# Mutations in an antibody Fv directed at a bacterial DUF4160 domain-containing protein

Target sequence: MPTLRIDGYKFRFYSSDQLEPQHVHVLRDKNVAKIWLRPVSVQYNRGYRSEELNAILRLTRENQAVLLEAWYGYFSK

Starting Fv, with heavy (HC) and light (LC) chains each numbered sequentially: VH: EVKLEESGGGLVQAGGSMKLSCVASGFTGSPYITNWVRQSPEKGLEWVAEIESLKYSSATHYAESVKGRFSISRDDSRSTVYLQMNNLRAEDTGIYYCTRDAYLFTGAMIYWGQGTSVTVSS VL: DIVLTQSPASLAVSPGQRATISCRPSESLDIHDDNDLNWFQQKPGQPPKLLIYALSNLASGVPARFTGSGSGTDFSLNIHPMEEDDIAMYFCQQDRPFYRTFGGGTKLEIK

Folding the sequences together gives this model.
């Protein structure tokens, strides 16, 4: 499962995600958020406070192209 | 081909200072977290410090055992990360490795240098 | 900080047999069924080499006789069948943000 580490967050894809629209899971400590990539928006948030979730969205937008490239590379086999 | 190469180790008296270098080559322009990890017979492997890429303001984090004594920095024009070690103690003795995460694959420390030896004598 | 307790400290195994190394974190690593525990191998005079990342994923070029498993506070590395090339130190590592901690290591030898 591809993982990108930025600023203490893990941006991760799982093999079960292939049938869904492009997204990434963002993990830190006991928190997880699922973030769509086209466009970047929150699908769900488990544990992140608003200000931290906004920081996660900024990081996701800044790395959107790389994350989409990783999605297509992983799932295109 | 990617490579990390540490230098600057040696013998130093307790209370002294030493600066280690890690030269990176073959890495693309993607963001990487660079770490220092040390190893001794008594304490095994210990993560020491990390520095983020310039894209993320070169943020730094330190193990509690070295806070206030060690400083990690980078010079991207030389593809080099430094570890400044001050007020050295006998327990700082060990082999110091430079490591980087596997970008977009594992998220783990896959790239390791060969290490540079630091001996702190009392 | 999360302390990782490895057992045994030393293990001797005959070629072809099974080697099992335990790693027990001081607190649960489980985050929504995701457990980020890594395993490293280190041979004399070499840096550590990543074997297994994120619980059970083999690093590139690592043979399938290495398996990682567990959850929460109870993890293991299994080597089956044991080969002479597997003589080394083995370390677990927890992979939380802003700090990573390693287990104390397990020395694996030929019996």
């Amino acid at each position: 499962m591809p993982t990108l580490r930025i600023d203490g967050y893990k941006f991760r894809f799982y093999s079960s995600d292939q049938l869904e629209p492009q997204h990434v899971h963002v993990l830190r400590d006991k928190n997880v958020a699922k973030i769509w990539l086209r466009p970047v928006s929150v699908q769900y948030n488990r544990g992140y406070r608003s200000e931290e979730l906004n920081a996660i969205l900024r990081l996701t937008r800044e790395n959107q192209a790389v994350l989409l490239e990783a999605w297509y590379g992983y799932f295109s086999k | 081909e990617v490579k990390l190469e540490e230098s600057g180790g040696g013998l130093v008296q307790a209370g002294g200072s030493m600066k280690l270098s890690c030269v990176a080559s073959g890495f693309t322009g993607s963001p990487y977290i660079t770490n220092w990890v040390r190893q001794s017979p008594e304490k095994g492997l210990e993560w020491v410090a990390e520095i983020e890429s310039l894209k993320y303001s070169s943020a730094t984090h330190y193990a509690e055992s070295v806070k206030g004594r060690f400083s990690i920095s980078r010079d991207d024009s030389r593809s080099t990360v430094y570890l400044q070690m001050n007020n050295l103690r006998a327990e700082d003795t060990g082999i110091y490795y430079c490591t980087r995460d596997a970008y977009l694959f594992t998220g783990a420390m896959i790239y390791w240098g060969q290490g540079t030896s630091v001996t702190v004598s009392s | 900080d999360i302390v990782l307790t490895q057992s045994p400290a030393s293990l001797a195994v005959s070629p072809g047999q099974r080697a099992t190394i335990s790693c027990r974190p001081s607190e649960s690593l489980d985050i929504h069924d995701d457990n980020d525990l890594n395993w490293f191998q280190q041979k004399p005079g070499q840096p550590p080499k990543l074997l297994i990342y994120a619980l059970s994923n083999l690093a590139s070029g690592v043979p399938a006789r290495f398996t990682g498993s567990g959850s929460g506070t109870d993890f293991s590395l299994n080597i089956h069948p044991m080969e002479e090339d597997d003589i080394a130190m083995y370390f677990c590592q927890q992979d939380r943000p802003f700090y990573r901690t390693f287990g104390g290591g397990t020395k694996l030898e030929i019996k």

All structures and binding effects described here were predicted computationally, and none was measured.

## Round 1: HC D101E

HC D101, in CDR-H3, formed a salt bridge with target R5. Its mutation to glutamate was predicted to be harmless, with binding about the same. The longer acid kept the bridge, which suggested that either length could serve. The starting design remained the parent.

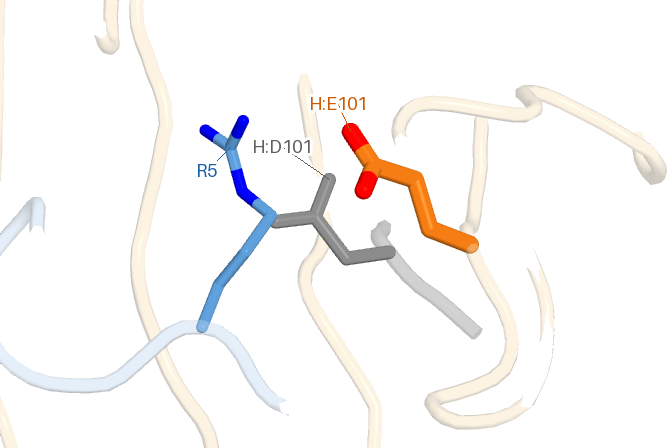
HC D101E beside target R5, with the old side chain in gray, the new one in orange and target residues in blue. The close-ups each come from a single predicted structure, whose polar contacts are dashed; the discussion ignores those that don't recur across predictions.

## Round 2: HC E52W, HC Y103L and LC D36K

HC E52 hydrogen-bonded to the backbone of target D7, close to that residue's like charge. HC Y103 lay against target L4 and V66, and LC D36 paired with target K10 and R12. The triple mutant was predicted to bind far more weakly and was discarded. It could not be placed reliably on the target. A lysine facing basic residues was a plausible cause, although no mutation could be blamed individually.

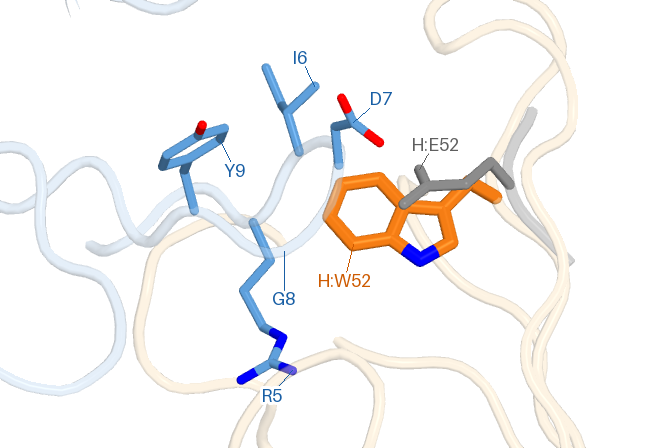
HC E52W laid onto the parent's pose, near target R5 to Y9.

## Round 3: HC S53L

HC S53, in CDR-H2, had no persistent contact with the target. Leucine left predicted binding essentially unchanged and was not kept. It also made no lasting contact, which probably explained the tolerance. Elsewhere, HC T106 met target T3, L4 and R5, while HC Y103 left target L4.

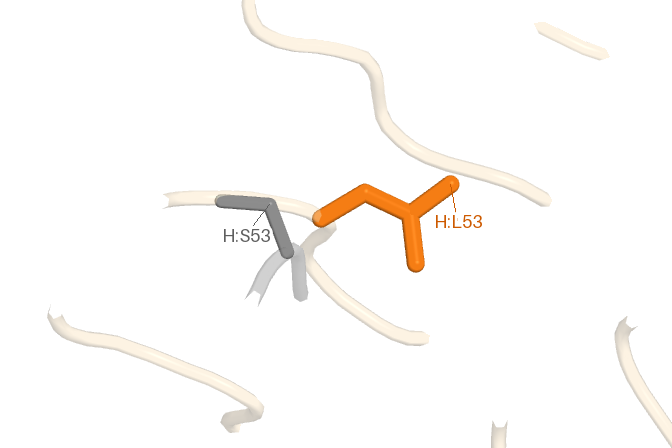
HC S53L, with the parent laid onto the new pose and no target residue near enough to draw.

## Round 4: HC E52F, LC A54L and LC D95Y

HC E52 bonded to the target D7 backbone, and LC A54 only grazed target M1 and R12. LC D95, in CDR-L3, formed salt bridges with target R5 and K10. Together the mutations were predicted to weaken binding greatly, and the parent stood. No dependable pose emerged. Removing an acid from between basic residues may have contributed, as may losing the hydrogen bond from HC 52.

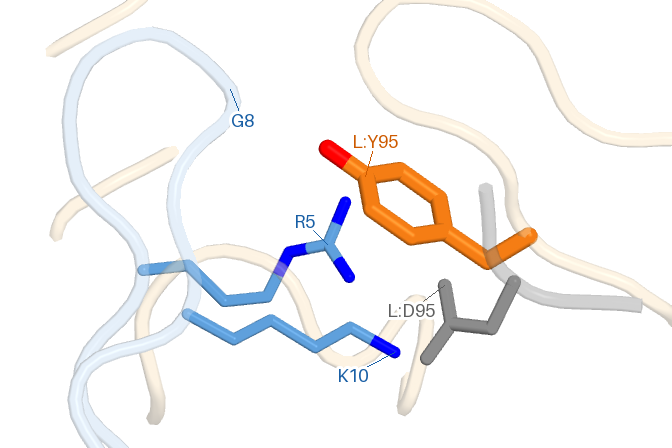
LC D95Y laid onto the parent's pose, with target R5, G8 and K10.

## Round 5: LC P97V

LC P97, in CDR-L3, rested against target G8. The valine mutant was predicted to bind more tightly and became the parent. Valine lay against target D29 instead, while HC H61 reached target D7, HC L104 reached target P2 and LC I31 reached target L27. Removing proline's backbone constraint may have let the loop settle more favorably.

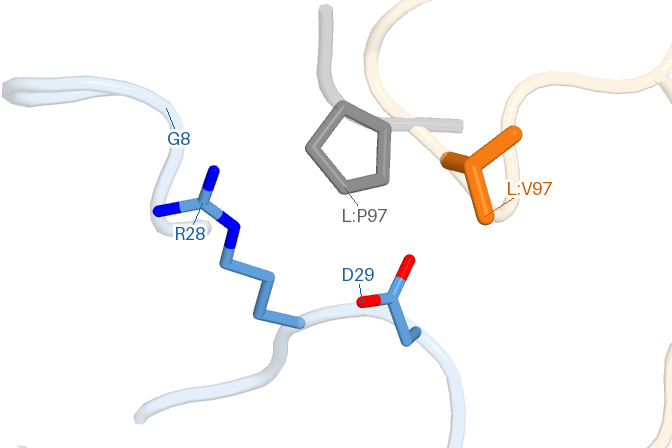
LC P97V with target G8, R28 and D29.

## Round 6: HC E52L

In the new parent, HC E52 touched target I6 and still bonded to the target D7 backbone. Leucine was predicted to be very harmful and was rejected. It merely brushed target R5, and HC H61 lost target D7. A hydrocarbon side chain cannot form hydrogen bonds, so the polar anchor had probably mattered.

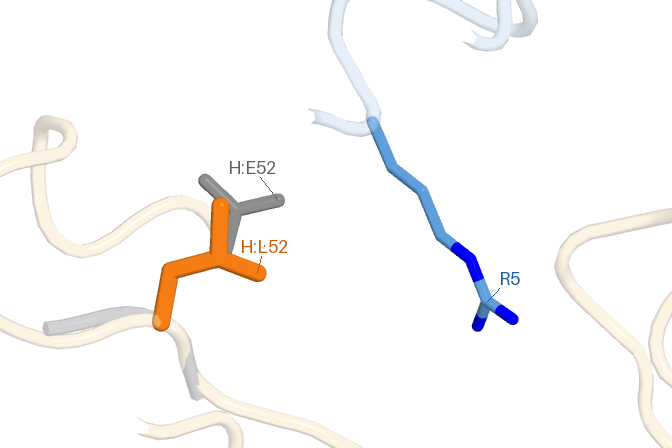
HC E52L near target R5, with the parent laid onto the new pose.

## Round 7: HC L104H, HC G107S and LC D36I

HC L104 nestled against target P2, L4 and A70, HC G107 skimmed target R5, and LC D36 bridged to target K10 and R12. Much weaker binding was predicted for this combination, which was dropped. Its position on the target was uncertain. It had given up both a hydrophobic contact residue and a paired acid, and either loss could have been costly.

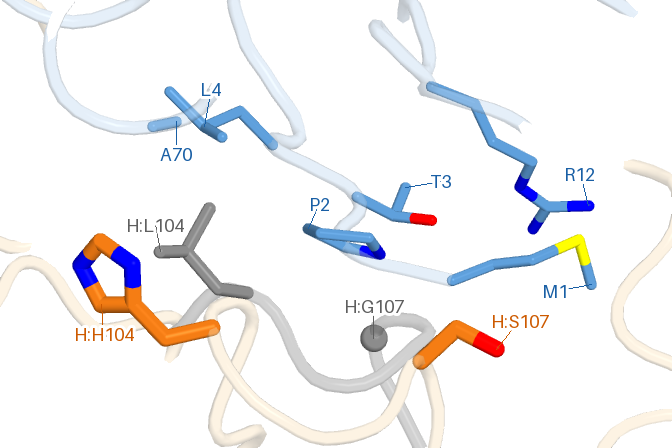
HC L104H and G107S with target M1 to L4, R12 and A70.

## Round 8: HC E52Y

HC E52, still against target I6 and bonded to the target D7 backbone, was next changed to tyrosine. This was predicted to weaken binding severely, so glutamate stayed. No trustworthy complex was obtained. Tyrosine can form hydrogen bonds, but its rigid ring perhaps could not position the hydroxyl as a flexible side chain would.

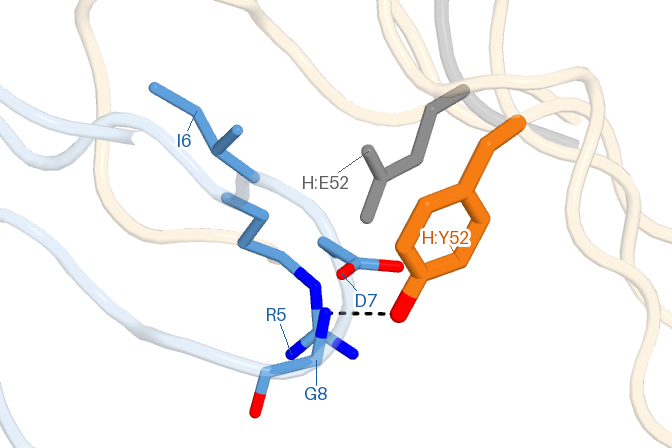
HC E52Y with target R5 to G8.

## Round 9: HC Y56M

HC Y56, in CDR-H2, leaned on V66 in a target helix. Methionine was predicted to strengthen binding and was carried forward. It made no stable contact itself, so its own interactions did not explain the gain. The benefit may have been indirect, since the backbones of HC F105 and HC T106 now bonded to target T3 and R12, respectively.

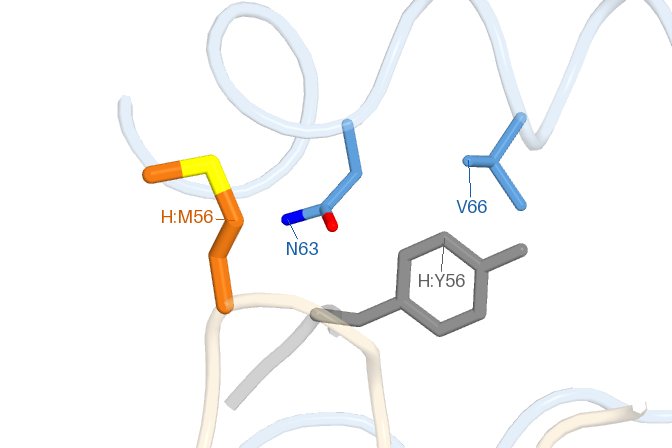
HC Y56M with target N63 and V66.

## Round 10: HC E52R, HC F105N and HC T106S

HC E52 touched target I6 and bonded to the backbone of target D7 and G8. In CDR-H3, the backbone of HC F105 paired with that of target T3, and the backbone of HC T106 bonded to target R12. The mutations were jointly predicted to be helpful, and all three entered the parent.

The pose shifted. HC R52 lay along target D7, Y9 and R28, hydrogen-bonded to target Y9 and formed a salt bridge with target E52, despite the like charge of target R28 nearby. HC N105 and HC S106 paired backbone to backbone with target R5 and T3, respectively, and HC P31 met target I6 and D7. Both the arginine's reach and the rearranged strand pairing could have helped, but their effects were not separated.

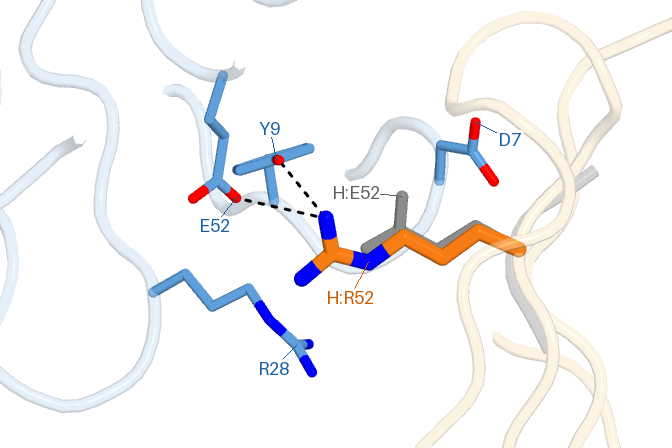
HC E52R with target D7, Y9, R28 and E52, the parent being laid onto the new pose.

## Round 11: HC D101G, HC G107N and LC D34N

HC D101 was salt-bridged to target R5, which HC G107 touched only lightly. LC D34 lay by target M1, bridged to target R12 and hydrogen-bonded to target Y14. The variant was predicted to bind much more weakly and was set aside. The model gave it no reliable placement. Neutralizing the acidic partners of these arginines was a likely cause, although HC N107 might also have distorted its loop.

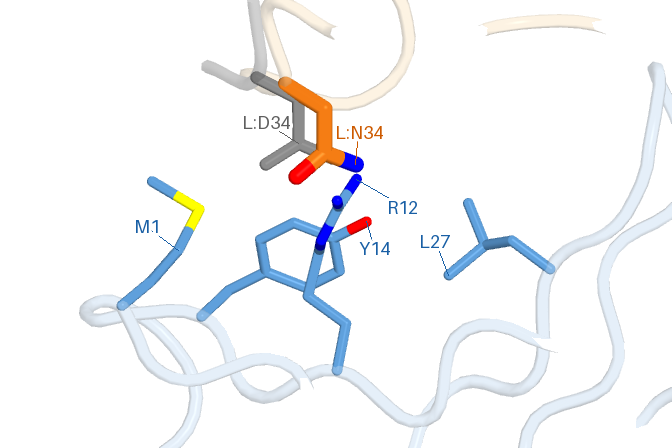
LC D34N laid onto the parent's pose, with target M1, R12, Y14 and L27.

## Round 12: HC L104E and HC S106R

HC L104 now sat among target L4, I6, N63 and V66, and its backbone paired with that of target R5. HC S106 hydrogen-bonded to target T3 and R5. The prediction was that this pair would be very harmful, and it was not retained. Both new residues made only glancing contact, and HC N105 lost its backbone bond to target R5. Charged side chains probably suited neither the largely hydrophobic patch nor the close approach to the strand.

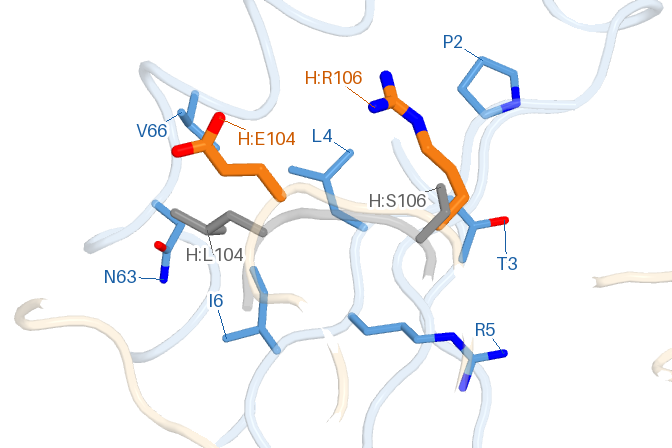
HC L104E and S106R with target P2 to I6, N63 and V66.

## Round 13: HC I33V and HC M56Y

HC I33, in CDR-H1, contacted target D7 and G8, while HC M56 had come to rest against target D7, Y9, A55 and L59. These mutations were predicted to weaken binding sharply, and the parent was kept. Valine retained only target D7, and tyrosine scarcely reached target Y9. Consistent with round 9, flexible methionine seemed to fit better than the ring, though the valine may have shared responsibility.

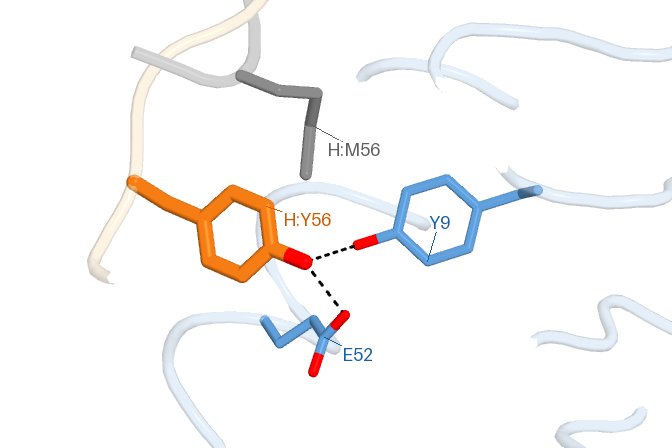
HC M56Y with target Y9 and E52, the parent being laid onto the new pose.

## Round 14: HC I33T and LC D33N

HC I33 lay against target D7 and G8, and LC D33 made marginal contact with target M1. The double mutant was predicted to bind more tightly and replaced the parent. HC T33 hydrogen-bonded to the target D7 side chain and to the backbone of target D7 and G8, whereas LC N33 had no lasting contact. HC R52 also bonded to the target D7 backbone, and LC Y99 to target D29. Threonine resembles valine in shape but carries a hydroxyl, which plausibly suited this polar loop, although it was never tested alone.

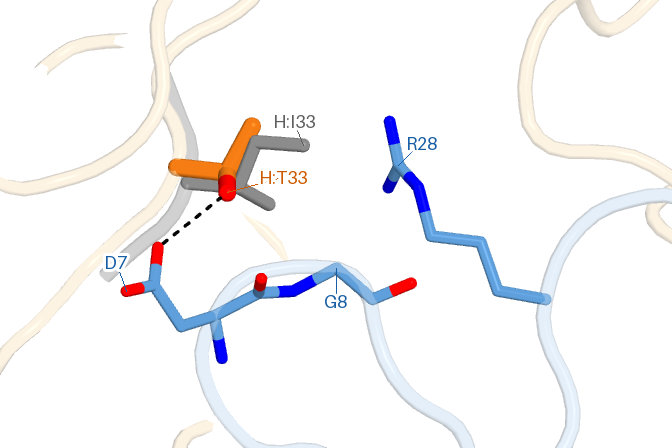
HC I33T with target D7, G8 and R28.

## Round 15: HC R52E, HC G107D and HC A108P

HC R52 engaged target D7, Y9, R28 and E52, while HC G107 and HC A108 only skirted target R5. Binding was predicted to be far weaker, and the mutations were rejected. The restored glutamate regained its old contacts with target I6, D7 and G8 but lacked the salt bridge to target E52. HC D107 and HC P108 made no sustained contact, and HC T33 lost part of its hold on target D7. The reversion, strain in CDR-H3 or both could have been responsible.

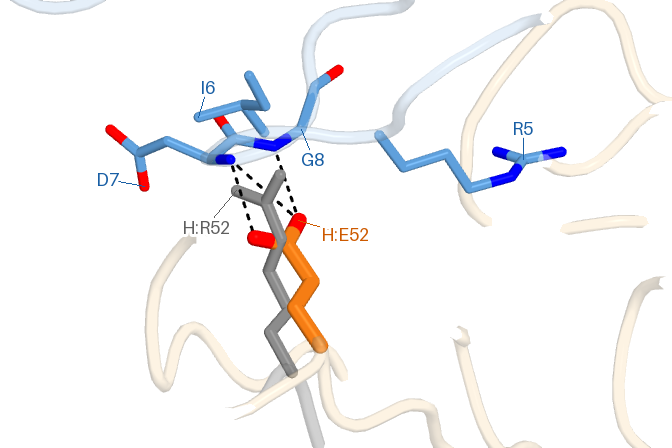
HC R52E with target R5 to G8, the parent being laid onto the new pose.

## The final design and the target's preferences

The best design was that of round 14, which carried HC I33T, E52R, Y56M, F105N and T106S with LC D33N and P97V. It was predicted to bind far more tightly than the starting Fv, and its interface was modelled with confidence.

Final sequence: VH: EVKLEESGGGLVQAGGSMKLSCVASGFTGSPYTTNWVRQSPEKGLEWVAEIRSLKMSSATHYAESVKGRFSISRDDSRSTVYLQMNNLRAEDTGIYYCTRDAYLNSGAMIYWGQGTSVTVSS VL: DIVLTQSPASLAVSPGQRATISCRPSESLDIHNDNDLNWFQQKPGQPPKLLIYALSNLASGVPARFTGSGSGTDFSLNIHPMEEDDIAMYFCQQDRVFYRTFGGGTKLEIK

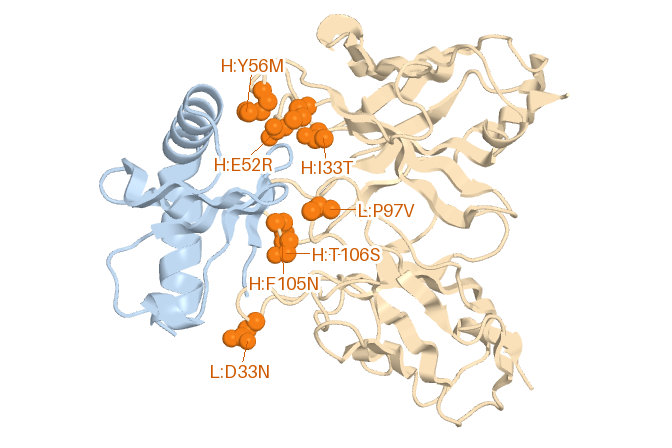
The final complex, with the target in pale blue, the binder in pale orange and side chains that differ from the start as orange spheres.

The predictions favored acids at HC 101 and LC 34, 36 and 95, facing target R5, K10 and R12. Every variant that removed one of these charges fared much worse, though always alongside other mutations. The favored CDR-H3 paired its backbone with target T3 and R5, had compact polar residues at HC 105 and 106, and set leucine at HC 104 against target I6, N63 and V66.

Around the target D7 loop, the predictions favored hydrogen-bonding side chains: threonine at HC 33 and a flexible polar residue at HC 52, arginine in the final pose. Methionine was preferred to tyrosine at HC 56, and valine to proline at LC 97, beside target D29. They argued against leucine or aromatic rings at HC 52 and, less directly, against charges at HC 104 and 106 or replacement of HC G107.